Student: The site on this MATH domain-containing protein from Escallonia rubra is rich in aromatic rings, with polar groups and lysines among them. How does a nanobody cover those greasy surfaces while satisfying the polar atoms it buries?

The target is: MKIESFSLLRASKIEKYVSDASGMPCRFDHMKSEGGFDRFLPLETFNTSNGFLDDNDSCILGIELSVLRDTGEGEYLSIIKDLKTNTFTWTIPKFSDMEDGKKWSDQFNVGGDDYPWFLCLYPKGYGNSHGKSISLYLYFNKTIPEGGKLYAEYKLRIKNHSGDRKKHCVKEDHFWFSPESYYSKGFEDFVALSSLKDQGLKLNDTLIVEVEITFMAVVRGLN

The starting nanobody is: EVQLVESGGGLVQPGGSLRLSCAASGVTSDVLYTGWFRQAPGKGREFVATHNTIFSGGRTNYADSVKGRFTISRDNAGNSVYLQMNSLRAEDTAVYYCLFRLIPPGSGPLAKSYWGQGTQVTVSS

Co-folded model of the target and the binder:
């Protein structure tokens, strides 16, 4: 399988694409690794009341991809378009009382009821970070079917209590969750324990942990 | 290395019972999730029963087609999982696979799934 068009997943969302009047899908393989349109949509058409712009002068661009093998077998890539509830916040009181080892948040859903997640926190660190830093991981809590993959882009945060977003401790990553890989990904050295109070990340022995999932896509086999 | 071995499959008449066992070896960390899945000829692998230990007290789930007939259980001391199958029907005929999800030793806190080789259950009418 080739996912050589992964850069197209990051371009934007399109509910409908336009080509030379046919709407014909663009196929990619090892000989054609990129595609696009020099003239996607005339500005005159785009700027009129044709439904491409909303009242806030914004639009939705997107793509839909299918991966096919030479034998006609393929994989189906779907972008999860509506991440209405894409953020989960985990407030941890009495942080100094937490035991060593891993701690789980409540389960939360991003991308719908079929996409359950947990946060996994090591309050005193894991591995080389033990006794030095907090370790923090994102865990996908559903069995992915054979041949399937789940792609996510996400931000993990420990929030500053002042509400100033620039002062949050934030780390971003992306990952392909799959049966052939792992169901969790994160940071062993998320933030130093010695920095928590000085950076305003711990107040009244309370820590605010958060995840924002900014993009999701699913690969499944075409039967 | 984590290895799973299913046993207890076989041929049974409709209405009969079987008990599947899955023995795990090489498990040195907490098991997050266990379950049974099945695959009939020409079909994809489907969910049968799961037990998730991340939830306080654990959470057991069953496919609608097996609720009331199948019971998942576990022996924590032995790292074994079981599936008691009662009131078997022809449509229960499949290869049954056990699943463990855990954090492998030496891999950091990255959760991974392990599957058994499968055991055949045949319900002939």
């Amino acid at each position: 399988m080739k996912i050589e068009s992964f850069s197209l997943l990051r371009a934007s969302k399109i509910e409908k694409y336009v080509s030379d009047a046919s709407g014909m899908p663009c196929r990619f393989d090892h000989m054609k690794s990129e595609g696009g349109f020099d003239r996607f949509l005339p500005l005159e058409t785009f700027n009129t009341s044709n439904g491409f712009l909303d009242d806030n002068d914004s639009c939705i661009l997107g793509i839909e991809l299918s991966v096919l093998r030479d034998t006609g077998e393929g994989e189906y890539l779907s972008i999860i378009k509506d991440l209405k509830t894409n953020t989960f916040t985990w407030t941890i009181p009495k942080f100094s009382d937490m035991e060593d080892g891993k701690k789980w948040s409540d389960q939360f859903n991003v991308g719908g009821d079929d996409y359950p997640w947990f946060l996994c926190l090591y309050p005193k660190g894991y591995g080389n970070s033990h006794g030095k830093s907090i370790s923090l991981y994102l865990y996908f809590n559903k069995t992915i079917p054979e041949g399937g993959k789940l792609y996510a882009e996400y931000k993990l945060r420990i929030k500053n209590h002042s509400g100033d977003r620039k002062k949050h401790c934030v780390k971003e990553d992306h990952f392909w969750f799959s049966p052939e890989s792992y169901y969790s990904k994160g940071f062993e050295d998320f933030v130093a324990l010695s920095s928590l109070k000085d950076q305003g990340l711990k107040l009244n022995d309370t820590l605010i942990v958060e995840v924002e999932i900014t993009f999701m896509a699913v690969v499944r086999g075409l039967n | 290395e984590v290895q799973l071995v299913e046993s207890g499959g076989g041929l049974v008449q409709p209405g009969g019972s079987l008990r599947l066992s899955c023995a795990a070896s090489g498990v040195t960390s907490d098991v997050l999730y266990t379950g049974w899945f099945r695959q009939a000829p020409g079909k994809g692998r489907e969910f049968v029963a799961t037990h998730n230990t991340i939830f306080s007290g654990g959470r057991t789930n069953y496919a609608d087609s097996v609720k009331g007939r199948f019971t998942i259980s576990r022996d924590n001391a032995g790292n074994s999982v079981y599936l008691q199958m009662n009131s078997l029907r022809a449509e229960d005929t499949a290869v049954y696979y056990c699943l463990f999800r855990l954090i492998p030793p030496g891999s950091g806190p990255l959760a991974k799934s392990y599957w058994g080789q499968g055991t055949q259950v045949t319900v002939s009418s």

Tutor: It needs both close nonpolar fit and well-placed hydrogen bonds. Every structure and binding effect we discuss is computed rather than measured. Numbering runs sequentially along each chain, without an antibody scheme, and each design is compared with the current lead, initially the starting nanobody.

Student: Begin in the binder's CDR3. Gain, loss or no change from serine in place of Ala111?

Tutor: A large predicted loss. Alanine rests against the target's Tyr139, while its backbone hydrogen-bonds to Ser184 and the backbone of Tyr183. With serine, no reliable bound arrangement emerges. A hydroxyl may be unwelcome in this snug spot, but there are no new contacts to check that against.

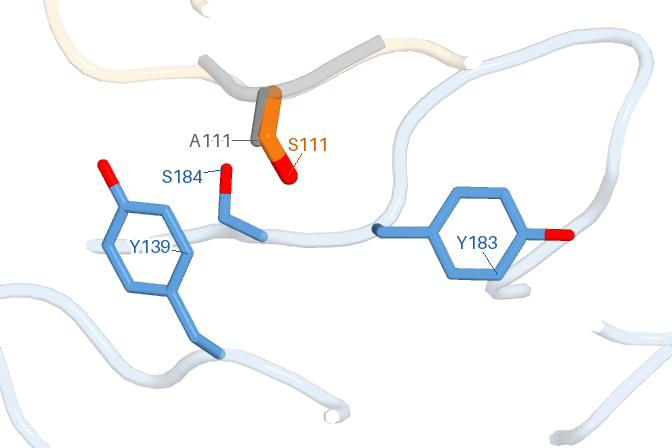
Serine in place of Ala111 near Tyr139, Tyr183 and Ser184, with the old side chain gray, the new one orange and target residues blue. Only one of the repeated predictions is pictured each time, with dashes for its possible hydrogen bonds; some don't hold up in repeat predictions, and the text doesn't count them.

Student: How does tyrosine in place of Pro109, also in CDR3, alter the interaction?

Tutor: The predicted interaction is diminished. Proline nestles against the target's Tyr122, Tyr126 and Tyr137, with a backbone hydrogen bond to Ser184. Tyrosine keeps that bond and adds one from its backbone to Tyr139, but of proline's ring partners it retains only Tyr137, which the binder's Leu110 now leaves. The large ring may fit this corner poorly.

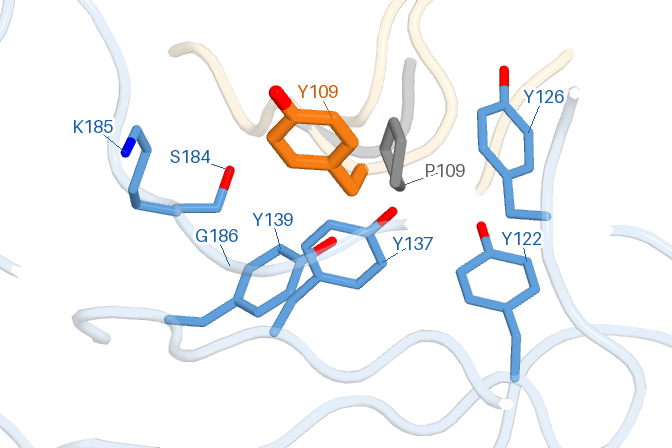
Tyrosine in place of Pro109, with the target's Tyr122, Tyr126, Tyr137 and Tyr139.

Student: What does threonine in place of Ile103 in CDR3 do to binding?

Tutor: It weakens predicted binding. Isoleucine lies against the target's Lys102, whereas threonine only grazes it. Lysine has a greasy stem beneath its charge, which a shorter, more polar neighbor probably covers less well. A new backbone hydrogen bond from the binder's Gly108 to the target's Tyr126 does not compensate.

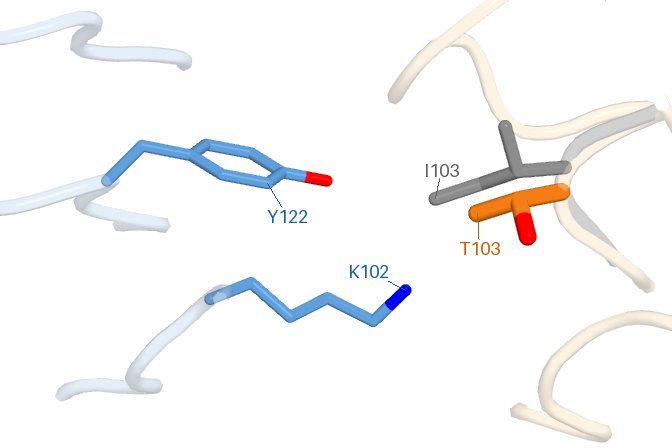
Threonine in place of Ile103, with the target's Lys102 and Tyr122.

Student: Does valine in place of Pro109 compromise binding relative to the current lead?

Tutor: Yes, the prediction says it does. Valine preserves proline's contacts with the target's Tyr122, Tyr126, Tyr137 and Ser184, although the binder's Leu110 again loses Tyr137. Loop shape may matter, but the contacts alone do not settle the cause.

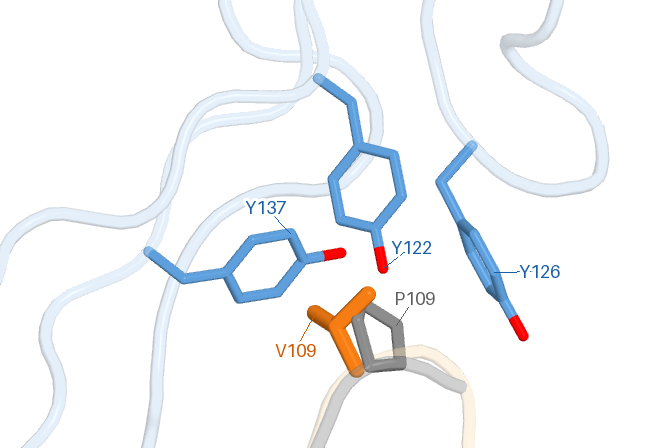
Valine in place of Pro109, with the target's Tyr122, Tyr126 and Tyr137.

Student: With threonine in place of Phe55 in CDR2, is the binder tighter or looser?

Tutor: Neither; predicted affinity is about the same, and the current lead stays. Phenylalanine leans on the target's Gln107 and Phe118, while threonine merely brushes Phe118. Those ring contacts apparently contribute little overall.

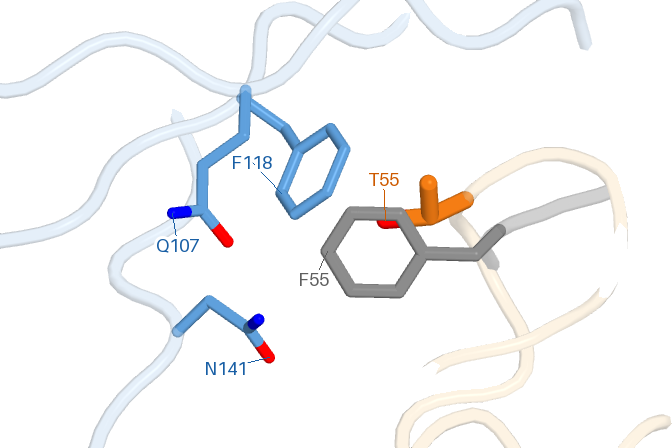
Threonine in place of Phe55, with the target's Gln107, Phe118 and Asn141.

Student: Gain, loss or no change from isoleucine in place of Pro109?

Tutor: Essentially no predicted change, so proline stays. Isoleucine keeps the target's Tyr137 and Ser184 but gives up Tyr122 and Tyr126. Elsewhere, the binder's Asp30 settles against Lys102 and its Gly108 backbone bonds to Tyr126, perhaps offsetting the losses. Leu110 leaves Tyr137 here too, so that separation alone cannot explain the tyrosine and valine results.

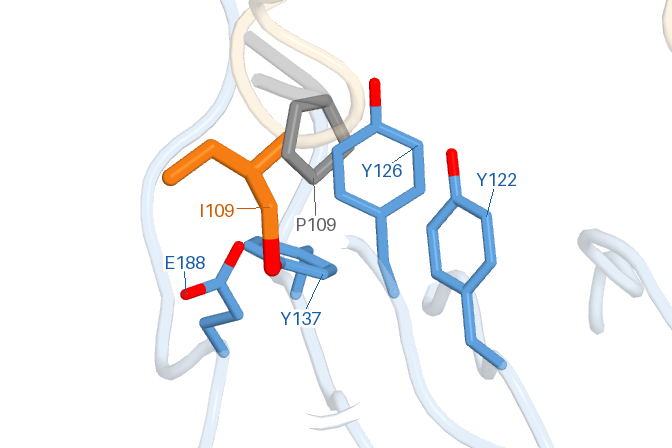
Isoleucine in place of Pro109, with the target's Tyr122, Tyr126, Tyr137 and Glu188.

Student: How does glycine in place of Asn52 in CDR2 alter the interaction?

Tutor: It is diminished in the model. Asparagine hydrogen-bonds to the target's Asn141; glycine makes no lasting contact. The binder's Ile54 also loses Phe118 and Tyr139, and its Phe55 loses Gln107, despite new hydrogen bonds from CDR3. This suggests that asparagine helps position its whole loop.

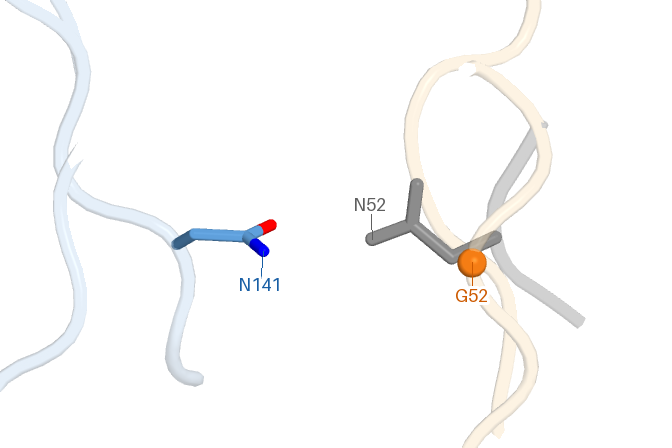
Glycine in place of Asn52, with the target's Asn141.

Student: What does valine in place of Ile103 do to binding?

Tutor: It is predicted to weaken it. Valine loses isoleucine's steady contact with the target's Lys102, although the binder's Asp30 moves against that lysine. Valine is nonpolar and about threonine's size, so their shared problem is probably reach.

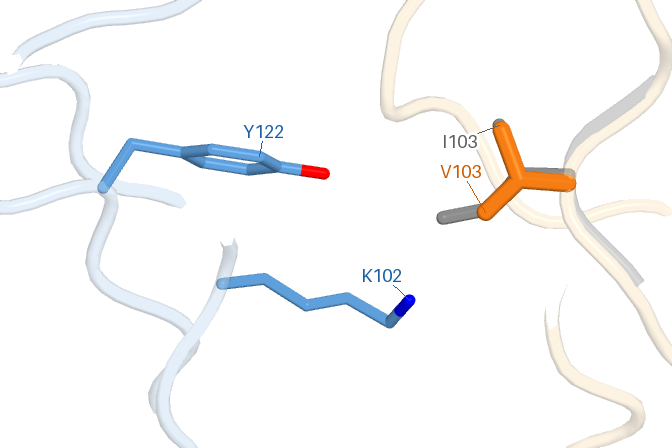
Valine in place of Ile103, with the target's Lys102 and Tyr122.

Student: Does serine in place of Ile54 in CDR2 compromise binding?

Tutor: Yes, severely, by the prediction. Isoleucine fits among the target's Trp104, Phe118 and Tyr139, and with serine the complex has no dependable placement. A small polar group presumably cannot replace the hydrocarbon that covers those rings.

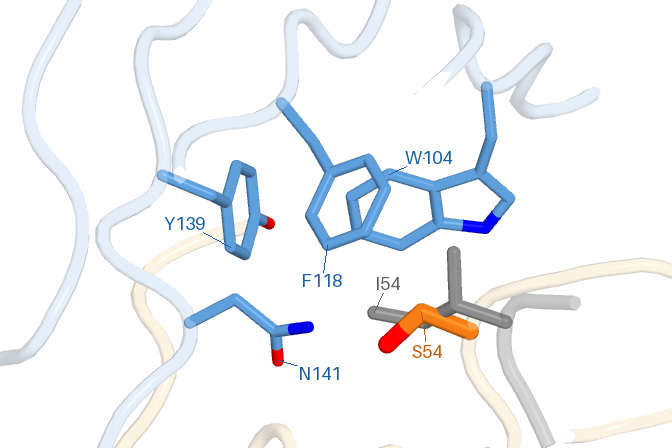
Serine in place of Ile54, with the target's Trp104, Phe118, Tyr139 and Asn141.

Student: Tighter or looser with aspartate in place of Ser113 in CDR3?

Tutor: Tighter, as predicted, and this design becomes the current lead. Serine hardly reaches the target's Tyr183; aspartate sits against it and forms a hydrogen bond, a natural pairing for a carboxylate and a tyrosine hydroxyl. The binder's Arg101 also trades its bond to Thr143 for bonds to the backbone of Phe140 and Lys142. Both changes may help.

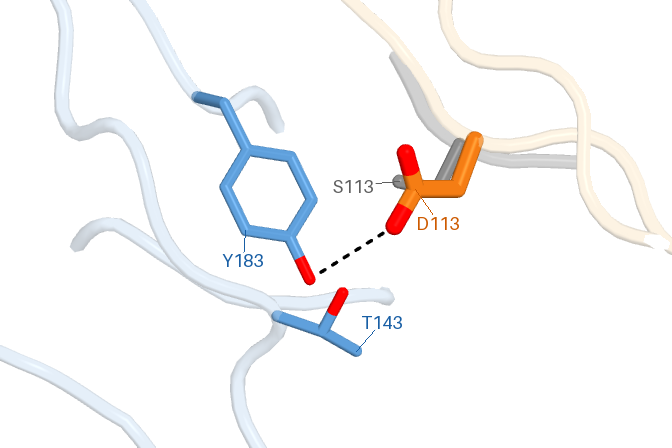
Aspartate in place of Ser113, with the target's Thr143 and Tyr183.

Student: With Asp113 carried forward, is serine in place of Ala111 a gain, a loss or no change?

Tutor: A predicted loss. This time serine keeps alanine's contact with the target's Tyr139 and the backbone bonds to Tyr183 and Ser184, so the contacts do not explain it. Burying a hydroxyl without a new partner could account for both serine results.

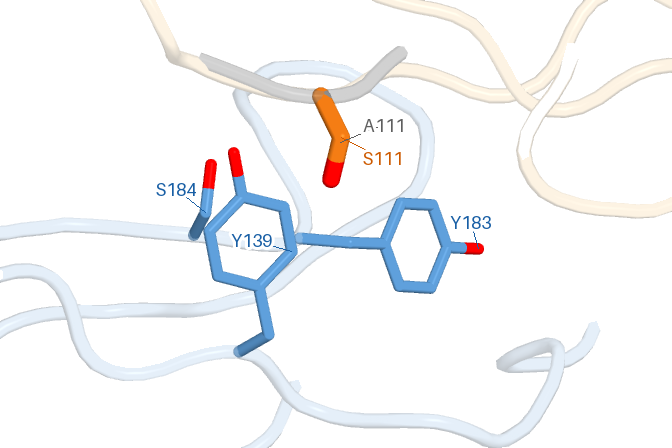
Serine in place of Ala111, with the target's Tyr139, Tyr183 and Ser184.

Student: How does alanine in place of Tyr33 in CDR1 alter the interaction?

Tutor: The modelled interaction is enhanced, and Ala33 joins Asp113 in the current lead. Tyrosine only skims the target's Thr143, and alanine has no persistent contact. Removing a bulky, little-used ring may let the loops settle, though no new contact shows why it helps.

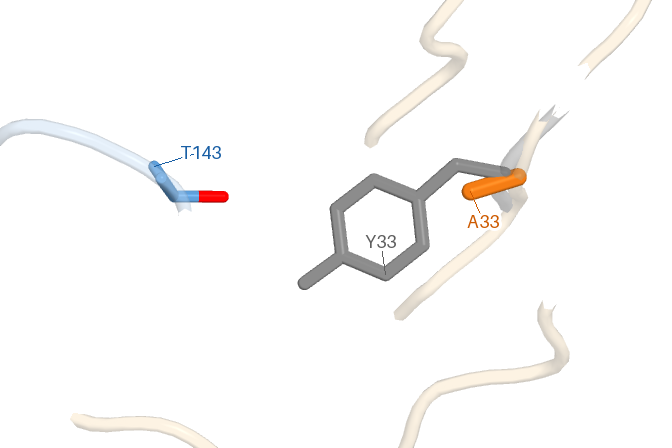
Alanine in place of Tyr33, with the target's Thr143.

Student: What does isoleucine in place of Leu32 in CDR1 do to binding?

Tutor: It weakens computed binding. Both residues lie against the target's Trp104 and Tyr139, so the contacts give no explanation. Isoleucine branches closer to the backbone, which may suit the space less well.

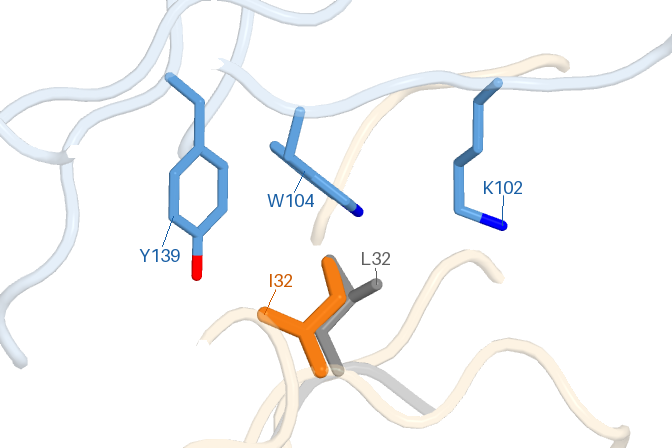
Isoleucine in place of Leu32, with the target's Lys102, Trp104 and Tyr139.

Student: Does phenylalanine in place of Leu99 in CDR3 compromise binding?

Tutor: Yes, the predicted loss is large. Either residue only grazes the target's Thr143. However, the target's Tyr139 loses its contact with the binder's Ile54 and both its hydrogen bond and close fit with Arg101, gaining only a backbone bond from Pro109. The added bulk probably displaces neighbors that do the gripping.

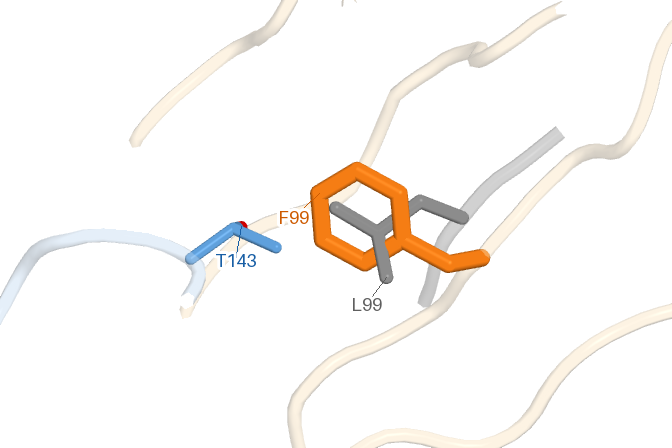
Phenylalanine in place of Leu99, with the target's Thr143.

Student: Is the binder tighter or looser with glycine in place of Pro109?

Tutor: It is predicted to be tighter, and becomes the current lead. Glycine gives up proline's close fit, only brushing the target's Tyr126, Tyr137 and Ser184. Its neighbors gain instead: the binder's Ser107 meets Tyr182, the Gly108 backbone bonds to Tyr137, and Leu110 reaches Lys185. Glycine probably permits a loop shape that proline, tyrosine, valine and isoleucine do not favor.

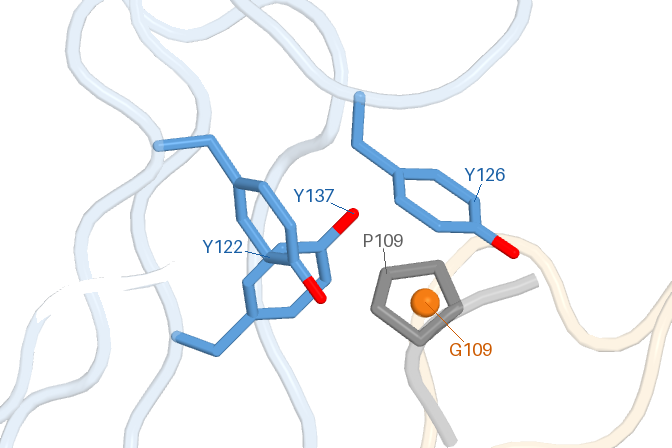
Glycine in place of Pro109, with the target's Tyr122, Tyr126 and Tyr137.

Student: Which design is best overall?

Tutor: The one carrying Ala33, Gly109 and Asp113. Its interface is confidently modelled, and its predicted binding is far better than at the start.

Its sequence is: EVQLVESGGGLVQPGGSLRLSCAASGVTSDVLATGWFRQAPGKGREFVATHNTIFSGGRTNYADSVKGRFTISRDNAGNSVYLQMNSLRAEDTAVYYCLFRLIPPGSGGLAKDYWGQGTQVTVSS

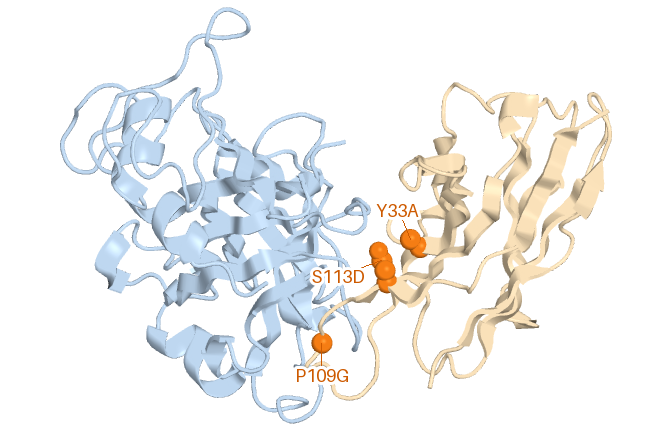
The whole final complex, with the target pale blue, the binder pale orange and side chains that differ from the start as orange spheres.

Student: So what does this target want from a binder?

Tutor: The predictions favor well-fitted aliphatic side chains on its aromatic patch: the binder's Leu32 and Ile54 against Trp104 and Tyr139, and little Ala111 beside Tyr139, with its backbone bonded to Tyr183. They also favor Ile103 for reaching the target's Lys102.

Around these, the favored polar links run from the binder's Asn52 to Asn141, from Asp113 to Tyr183, and from Arg101 to Tyr139 and nearby backbone. The binder's Asp30 keeps a salt bridge to Lys102, though no edit tests it. Small residues are favored at binder positions 33 and 109, while 55 tolerates losing its ring.

The predictions argue against serine at binder positions 54 and 111, shorter side chains at 103, glycine at 52, isoleucine at 32, tyrosine or valine at 109, and an aromatic ring at 99.